Designing a nanobody against a VapC family ribonuclease

The surface this nanobody covers is mostly helical, with aliphatic and aromatic side chains lying among charged and polar ones. It belongs to a VapC toxin family PIN domain ribonuclease from Cytophagales.

Target sequence: MLVDTNVIIYVLNGNRELASLIHSKYAYLSVISELELLSFPKIDKKEEFVIHSFIRDMNLIELNDIIKRETIRLRRAYSLKLPDSIVAATALYLNCPLVTADSGFSRVTELDLRLVNPV

Starting nanobody: QVQLVESGGGLVQAGGSLRLSCAASGATYVANLMTWFRQAPGKEREFVAAVGFLLGRTTYLPSVKGRFTISRDNAKNTVYLQMSSLKPEDTAVYYCGGYFAPEGNFLNIEEYWGQGTQVTVSS

Computed backbone of the complex, before any changes:
């Protein structure tokens, strides 16, 4: 499964139910999640070390030519913002579910979408 | 008030084995990282091993890879370091380290250390 940044943040903040949901499966993250997690303006060396270790514990999927082509197609077809298009394209490339709290992905009918409600 | 308590250190002959344990108490939130570091007299603290919270991936100092195994027991909130083929250069105080978000906010990580356990490897 590809795990979106909002789900990763809930897990890092101690949501045990969401951690358990993704624990027993191959958990992937896109380059968008890597960038978003490491770009918080107030992170210090401790937070950076923990975030890097979490990313290393998961499976980071880099951009490639296939994901780029899918990103362009999805942006045109569904009028998605660029970060969301890359996330959706990465899930399609892996042929796996996208786990997210963002219902905005529902309009991408090609996705195997797994919406979560952490509340 | 997270507390980390190491145990299992001692004196062992070269080629021998020891199993270190580190139990965490007082944690209300789970950090995604538990580690072992070591410090020999007159040396800086050196990373030894880490284990990921989610998928349990391990990282090792190159000089201990293949001889040391880190593992964790989530039910006991405990991390272990199985040490084998011990060498005199492994002699050090071994520290358990933990990275926790006590307020449930990963942007405010607190770093906790145990008091250390002595490992002495004789020739």
């Amino acid at each position: 499964m590809l795990v979106d940044t909002n789900v990763i943040i809930y897990v890092l903040n101690g949501n045990r139910e969401l951690a358990s949901l993704i624990h027993s499966k191959y958990a992937y993250l896109s380059v968008i999640s890597e960038l978003e997690l490491l770009s918080f303006p107030k992170i210090d060396k401790k937070e950076e070390f923990v975030i890097h270790s979490f990313i290393r514990d998961m499976n980071l999927i880099e951009l490639n030519d296939i994901i780029k082509r899918e990103t362009i197609r999805l942006r045109r077809a569904y009028s998605l913002k660029l970060p969301d298009s890359i996330v959706a394209a990465t899930a399609l490339y892996l042929n796996c579910p996208l786990v997210t709290a963002d219902s905005g992905f529902s309009r991408v009918t090609e996705l195997d979408l797994r919406l979560v409600n952490p509340v | 008030q997270v507390q980390l308590v190491e145990s299992g250190g001692g004196l062992v002959q070269a080629g021998g084995s020891l199993r270190l344990s580190c139990a965490a108490s007082g944690a209300t939130y789970v950090a995604n990282l538990m580690t072992w570091f070591r410090q020999a007299p007159g040396k800086e603290r050196e990373f030894v091993a880490a284990v990921g919270f989610l998928l349990g991936r391990t990282t090792y100092l190159p000089s201990v890879k293949g001889r040391f195994t880190i593992s964790r027991d989530n039910a006991k909130n405990t991390v272990y370091l199985q040490m084998s083929s011990l060498k005199p250069e492994d002699t050090a105080v071994y520290y358990c380290g933990g990275y926790f978000a006590p307020e449930g906010n990963f942007l405010n990580i607190e770093e906790y250390w145990g008091q250390g356990t002595q490992v002495t490897v004789s020739s």

Residues are numbered sequentially along each chain, not by an antibody scheme. Every structure, gain, loss and neutral effect here is computed rather than measured. Each candidate edits the running best, initially the starting nanobody.

Problem: Binder Ile109, in CDR3, rests against target Lys46, Glu47 and Val50. If the binder carried I109D, would its predicted binding get stronger?

Solution: No, it is predicted to weaken sharply, and no reliable pose emerges. Aspartate probably sacrifices hydrophobic contact while bringing negative charge close to target Glu47.

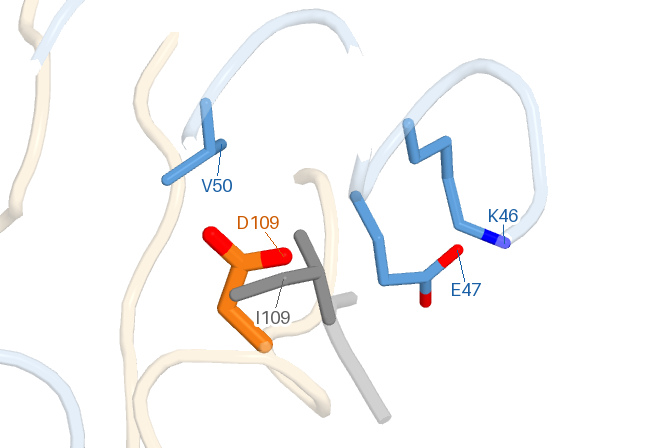
I109D is laid onto the earlier pose, with the old side chain gray, the new one orange, and target Lys46, Glu47 and Val50 blue. The close-ups each come from a single predicted structure, whose polar contacts are dashed; only those that persist from model to model count as bonds in the text.

Problem: Binder Glu111 only grazes target Lys46. Does E111Y confer improved recognition of the target?

Solution: No; predicted recognition is essentially unaffected. The tyrosine finds no lasting contact, suggesting a peripheral position, although some contacts shift elsewhere. The edit is not kept.

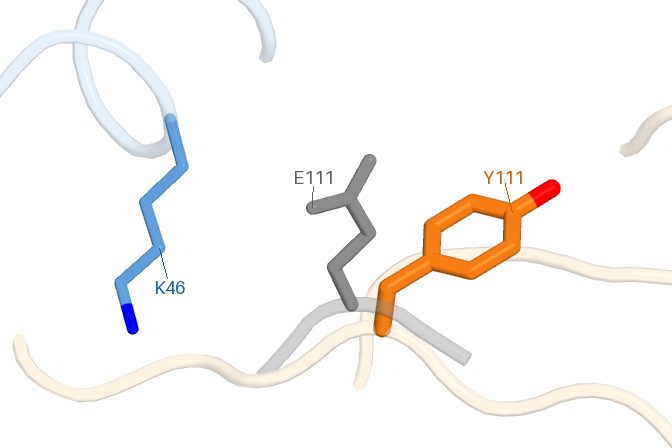
E111Y is shown with target Lys46.

Problem: Binder Leu54, in CDR2, nestles among target Ala19, Ile22, Phe54 and Met58, its backbone hydrogen-bonding to His23 and Asp57. Is the L54K variant worse at binding than the running best?

Solution: Yes, it is predicted to be far worse, and its placement is uncertain. This largely hydrophobic patch probably cannot compensate for burying lysine's charge.

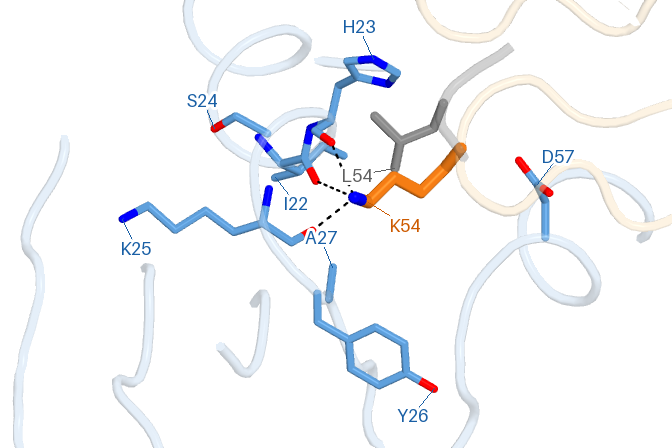
L54K is shown with target Ile22 through Ala27 and Asp57.

Problem: Binder Gly104 brushes target Asn13. Characterise the binding outcome of G104S.

Solution: Predicted binding is about unchanged. Serine meets Asn13 just as lightly, so a small side chain seems tolerated without adding anything. Glycine stays.

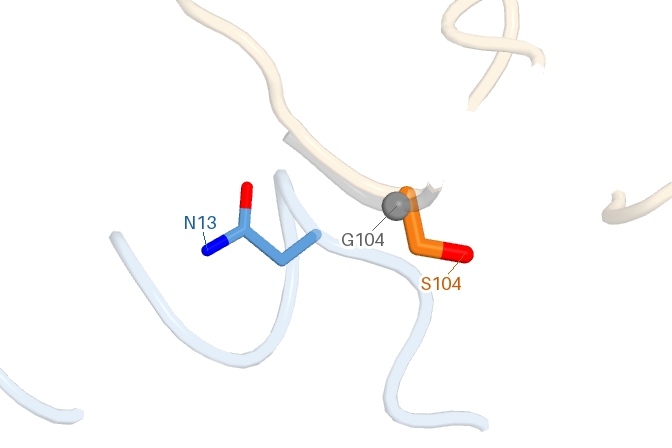
G104S is shown beside target Asn13.

Problem: Binder Leu33 contacts target Phe49 and Ser53, and binder Arg57 hydrogen-bonds to target Asp57, Met58 and Asn59. Binder Phe106 sits among target Ile9, Leu12, Leu37, Phe40 and Ile51. Explain what L33I, R57H and F106L together do to binding.

Solution: They severely impair predicted binding, leaving no dependable pose. Leucine may underfill the hydrophobic pocket and histidine lacks arginine's reach, but no single edit can be blamed.

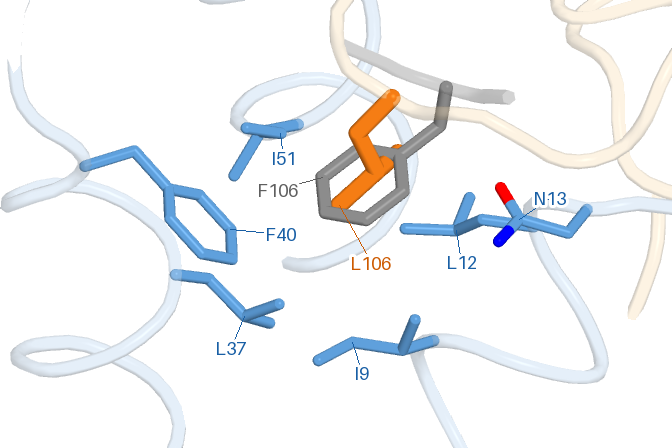
F106L is shown among target Ile9, Leu12, Leu37, Phe40 and Ile51.

Problem: Binder Gly52 and Gly104 skim target Asp57 and Asn13 respectively, while binder Leu107 leans on target Phe40. If the binder carried G52K, G104R and L107I, would its binding get stronger?

Solution: No, it is expected to weaken greatly, and the binder cannot be placed reliably. Long charged side chains in place of glycines may crowd the interface or distort the loops, though their effects are not separated.

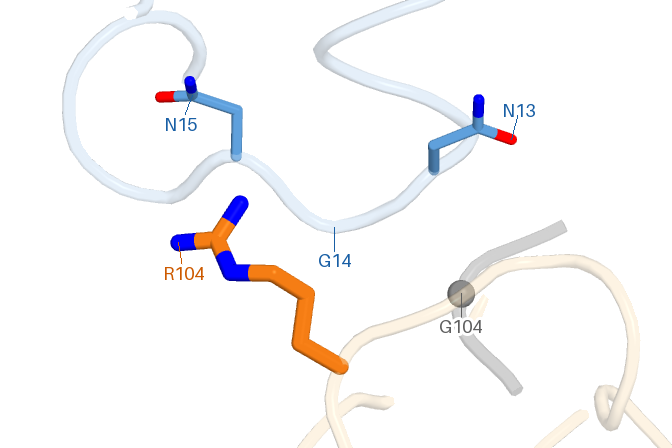
G104R is laid onto the earlier pose beside target Asn13, Gly14 and Asn15.

Problem: Binder Phe53 touches target Ala19, and its backbone hydrogen-bonds to Asp57. Does F53W improve recognition?

Solution: No; modelled recognition stays about the same. Tryptophan makes the same contacts, so its larger ring apparently fits without benefit. Phenylalanine is retained.

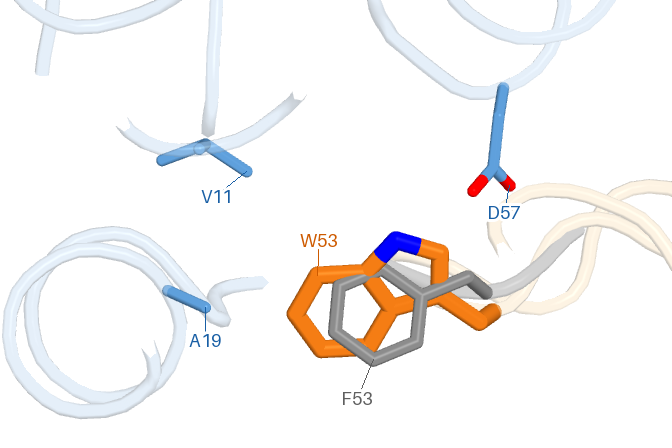
F53W is shown with target Val11, Ala19 and Asp57.

Problem: Binder Val30 and Asn105 make glancing contact with target Arg16 and Asn13 respectively, and binder Leu54 occupies its hydrophobic patch. Is the V30E, L54R and N105V variant worse at binding than the running best?

Solution: Yes, it is predicted to be much worse, with no trustworthy pose. Charge at binder position 54 is a plausible cause, as with L54K, but the other edits may contribute.

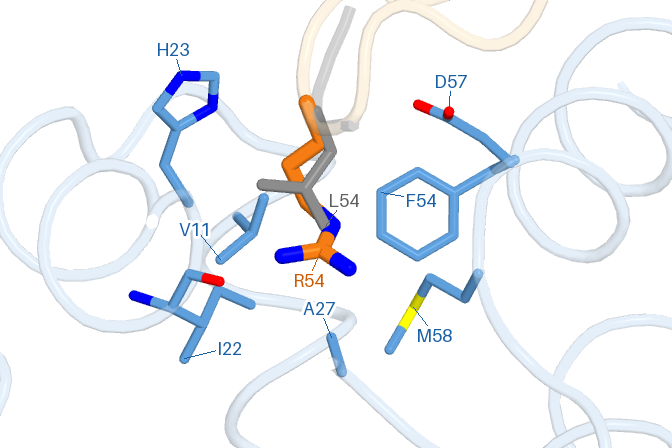
L54R is laid onto the earlier pose among target Val11, Ile22, Phe54 and Met58.

Problem: Binder Tyr99 lies against target Phe49 and Val50. Binder Ile109 also contacts Val50, and binder Leu54 meets the patch around target Ile22. Characterise the binding outcome of L54R, Y99F and I109V.

Solution: Predicted binding is badly impaired, and the pose is unresolved. Arginine is again the likeliest cause, although the lost hydroxyl and the shortened aliphatic side chain are not tested separately.

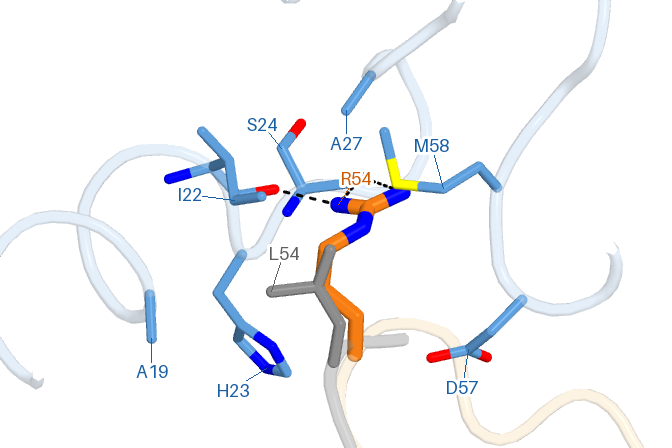
L54R is shown with target Ala19, Ile22, His23 and Asp57.

Problem: Binder Gly56 hydrogen-bonds through its backbone to target Asp57, while binder Leu54 and Leu107 contact the target's Ile22 patch and Phe40 respectively. Explain what L54F, G56R and L107Q do to binding.

Solution: They greatly impair computed binding, and no convincing arrangement appears. Phenylalanine may be the wrong shape despite being hydrophobic, arginine may strain the loop, or glutamine may suit Phe40 poorly.

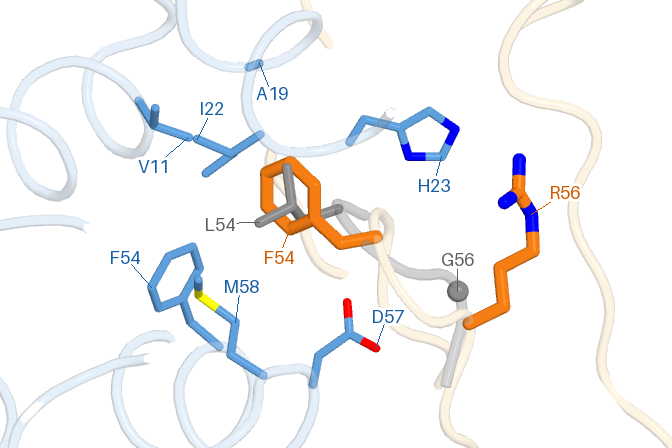
L54F and G56R are shown with target Ile22, His23, Phe54 and Asp57.

Problem: Binder Gly52 grazes target Asp57, binder Phe106 fills the pocket containing target Leu37, and binder Ile109 meets target Lys46, Glu47 and Val50. With G52A, F106Y and I109V, would binding get stronger?

Solution: No, it is predicted to weaken, so the starting nanobody remains the running best. Alanine now rests on Asp57 and valine keeps isoleucine's partners, but tyrosine loses Leu37. Its hydroxyl may suit the nonpolar pocket poorly, outweighing hydrogen bonds gained elsewhere, though the edit is not isolated.

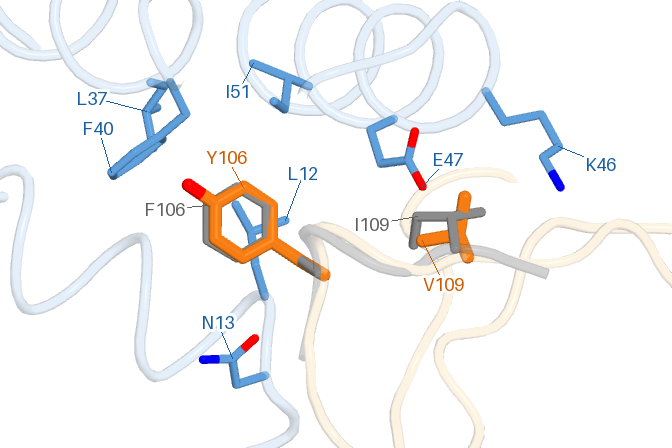
F106Y and I109V are shown with target Leu37, Phe40, Lys46 and Glu47.

Problem: Binder Asn32, in CDR1, lightly touches target Leu12 and Val50. Binder Leu55 and Arg57 contact target Asp57, the arginine also bonding to Met58 and Asn59. Do N32L, L55Q and R57K confer improved recognition?

Solution: Yes, predicted recognition improves, and this becomes the running best. Leu32 settles against Leu12 and Val50, Gln55 hydrogen-bonds to the backbone of target Ile22 and Lys25, and binder Thr59 bonds to target Arg56. The Asp57 contacts survive, although Lys57 drops arginine's other bonds and binder Leu54 loses target Met58. Added hydrophobic contact and new hydrogen bonds probably outweigh these losses, but the credit belongs to the set.

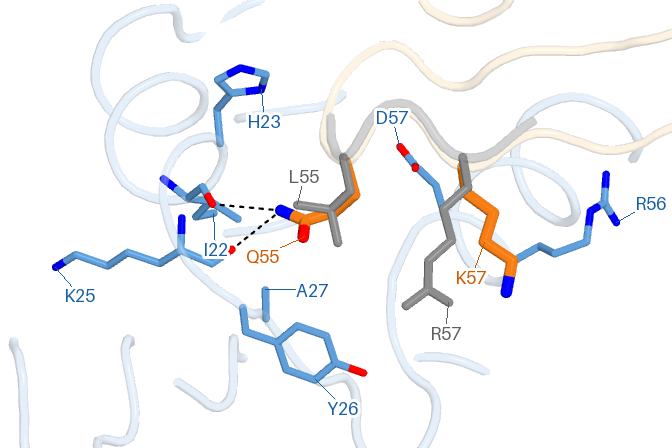
L55Q and R57K are shown with target Ile22, Lys25, Arg56 and Asp57.

Problem: Binder Leu33 now contacts target Phe49, Val50 and Ser53; binder Leu54 contacts target Val11, Ala19, Ile22, His23 and Phe54; and binder Lys57 holds target Asp57. Is the L33E, L54I and K57R variant worse at binding than the running best?

Solution: Yes, it is predicted to be far worse. Glu33 scarcely reaches the target, and Ile54 gains Met58 but loses Val11 and Ala19. Arg57 recovers its bond to target Asn59, which apparently cannot offset the poorer hydrophobic fit at the other positions.

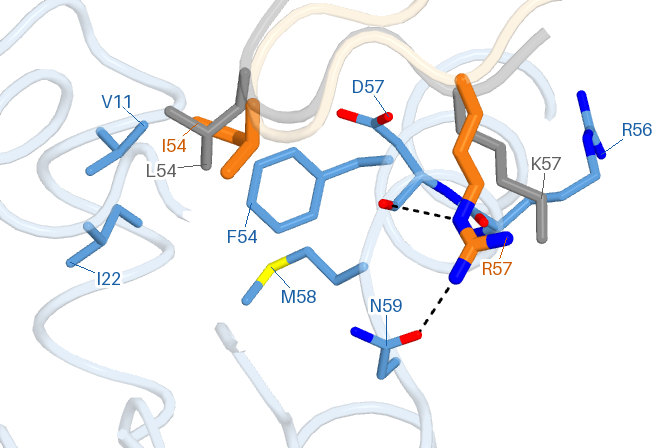
L54I and K57R are shown with target Ile22, Phe54, Asp57 and Asn59.

Problem: Binder Leu54 and Lys57 still meet the target's Ile22 patch and Asp57, while binder Asn105 skims target Asn13. Characterise the binding outcome of L54K, K57N and N105H.

Solution: Predicted binding is severely impaired, and the pose shifts. Lys54 bonds to the backbone of target Ile22 and Lys25 but leaves Val11, Ala19 and Phe54. Asn57 bonds to target Ser53, Arg56 and Asp57, while His105 remains marginal. The new polar contacts seem a poor substitute for buried leucine, consistent with L54K alone.

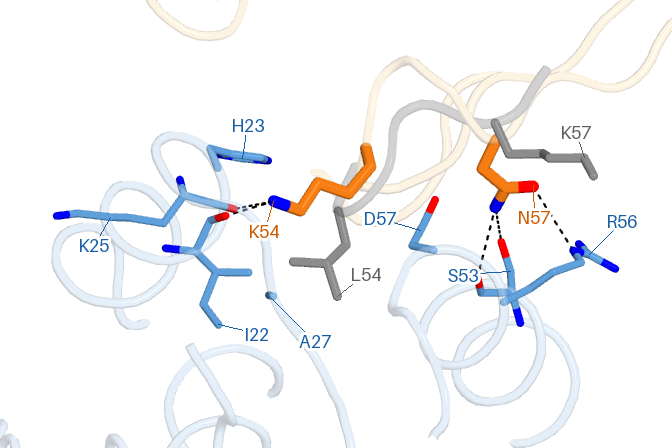
L54K and K57N are shown near target Ile22, Lys25, Ser53 and Asp57, with the old binder laid onto the new pose.

Problem: Binder Ala31, in CDR1, has no persistent contact with the target. Explain what A31G does to binding.

Solution: It enhances predicted binding and is kept. Glycine makes no lasting contact either, but binder Tyr29 now meets target Gly14 and Arg16 and hydrogen-bonds to the Val11 backbone. Binder Leu33, Thr35 and Thr59 lose contact with target Val50, Phe49 and Arg56 respectively. The effect seems indirect, with glycine's flexibility perhaps letting CDR1 settle differently.

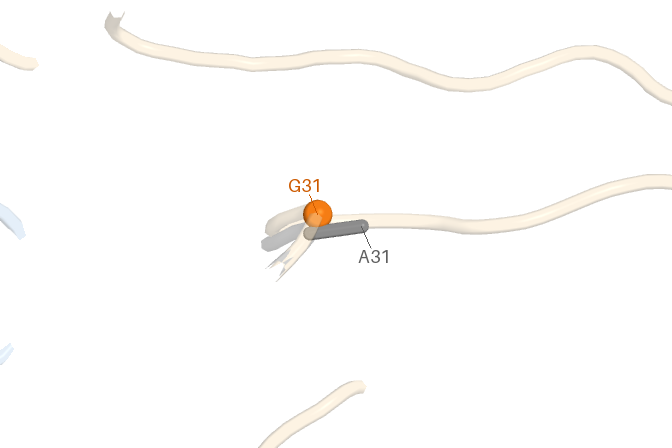
A31G is shown with no target residue close enough to draw.

The overall best carries A31G, N32L, L55Q and R57K. It is predicted to bind far better than the starting nanobody, with moderate confidence in its interface.

Final nanobody: QVQLVESGGGLVQAGGSLRLSCAASGATYVGLLMTWFRQAPGKEREFVAAVGFLQGKTTYLPSVKGRFTISRDNAKNTVYLQMSSLKPEDTAVYYCGGYFAPEGNFLNIEEYWGQGTQVTVSS

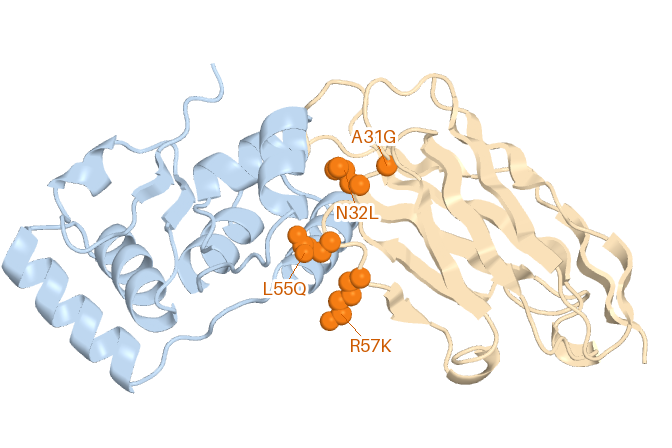
The final complex shows the target in pale blue, the binder in pale orange and the changed side chains as orange spheres.

The predictions favor hydrophobic anchors on the binder: Leu54 in the patch around target Ile22 and Phe54, Phe106 in the pocket around target Leu37, and Ile109 against target Lys46, Glu47 and Val50. Binder Leu32, Leu33 and Tyr99 cover target Phe49 and Val50, while position 53 accepts phenylalanine or tryptophan.

Around these anchors, they favor a CDR2 backbone that hydrogen-bonds to target Asp57, the combination of binder Gln55 and Lys57 with Leu32, and glycine at 31. They argue against lysine at binder position 54 and aspartate at 109. Less certainly, because the edits come in groups, they also disfavor other replacements for Leu54 or Phe106, glutamate at 33, and long charged side chains in place of Gly52, Gly56 or Gly104.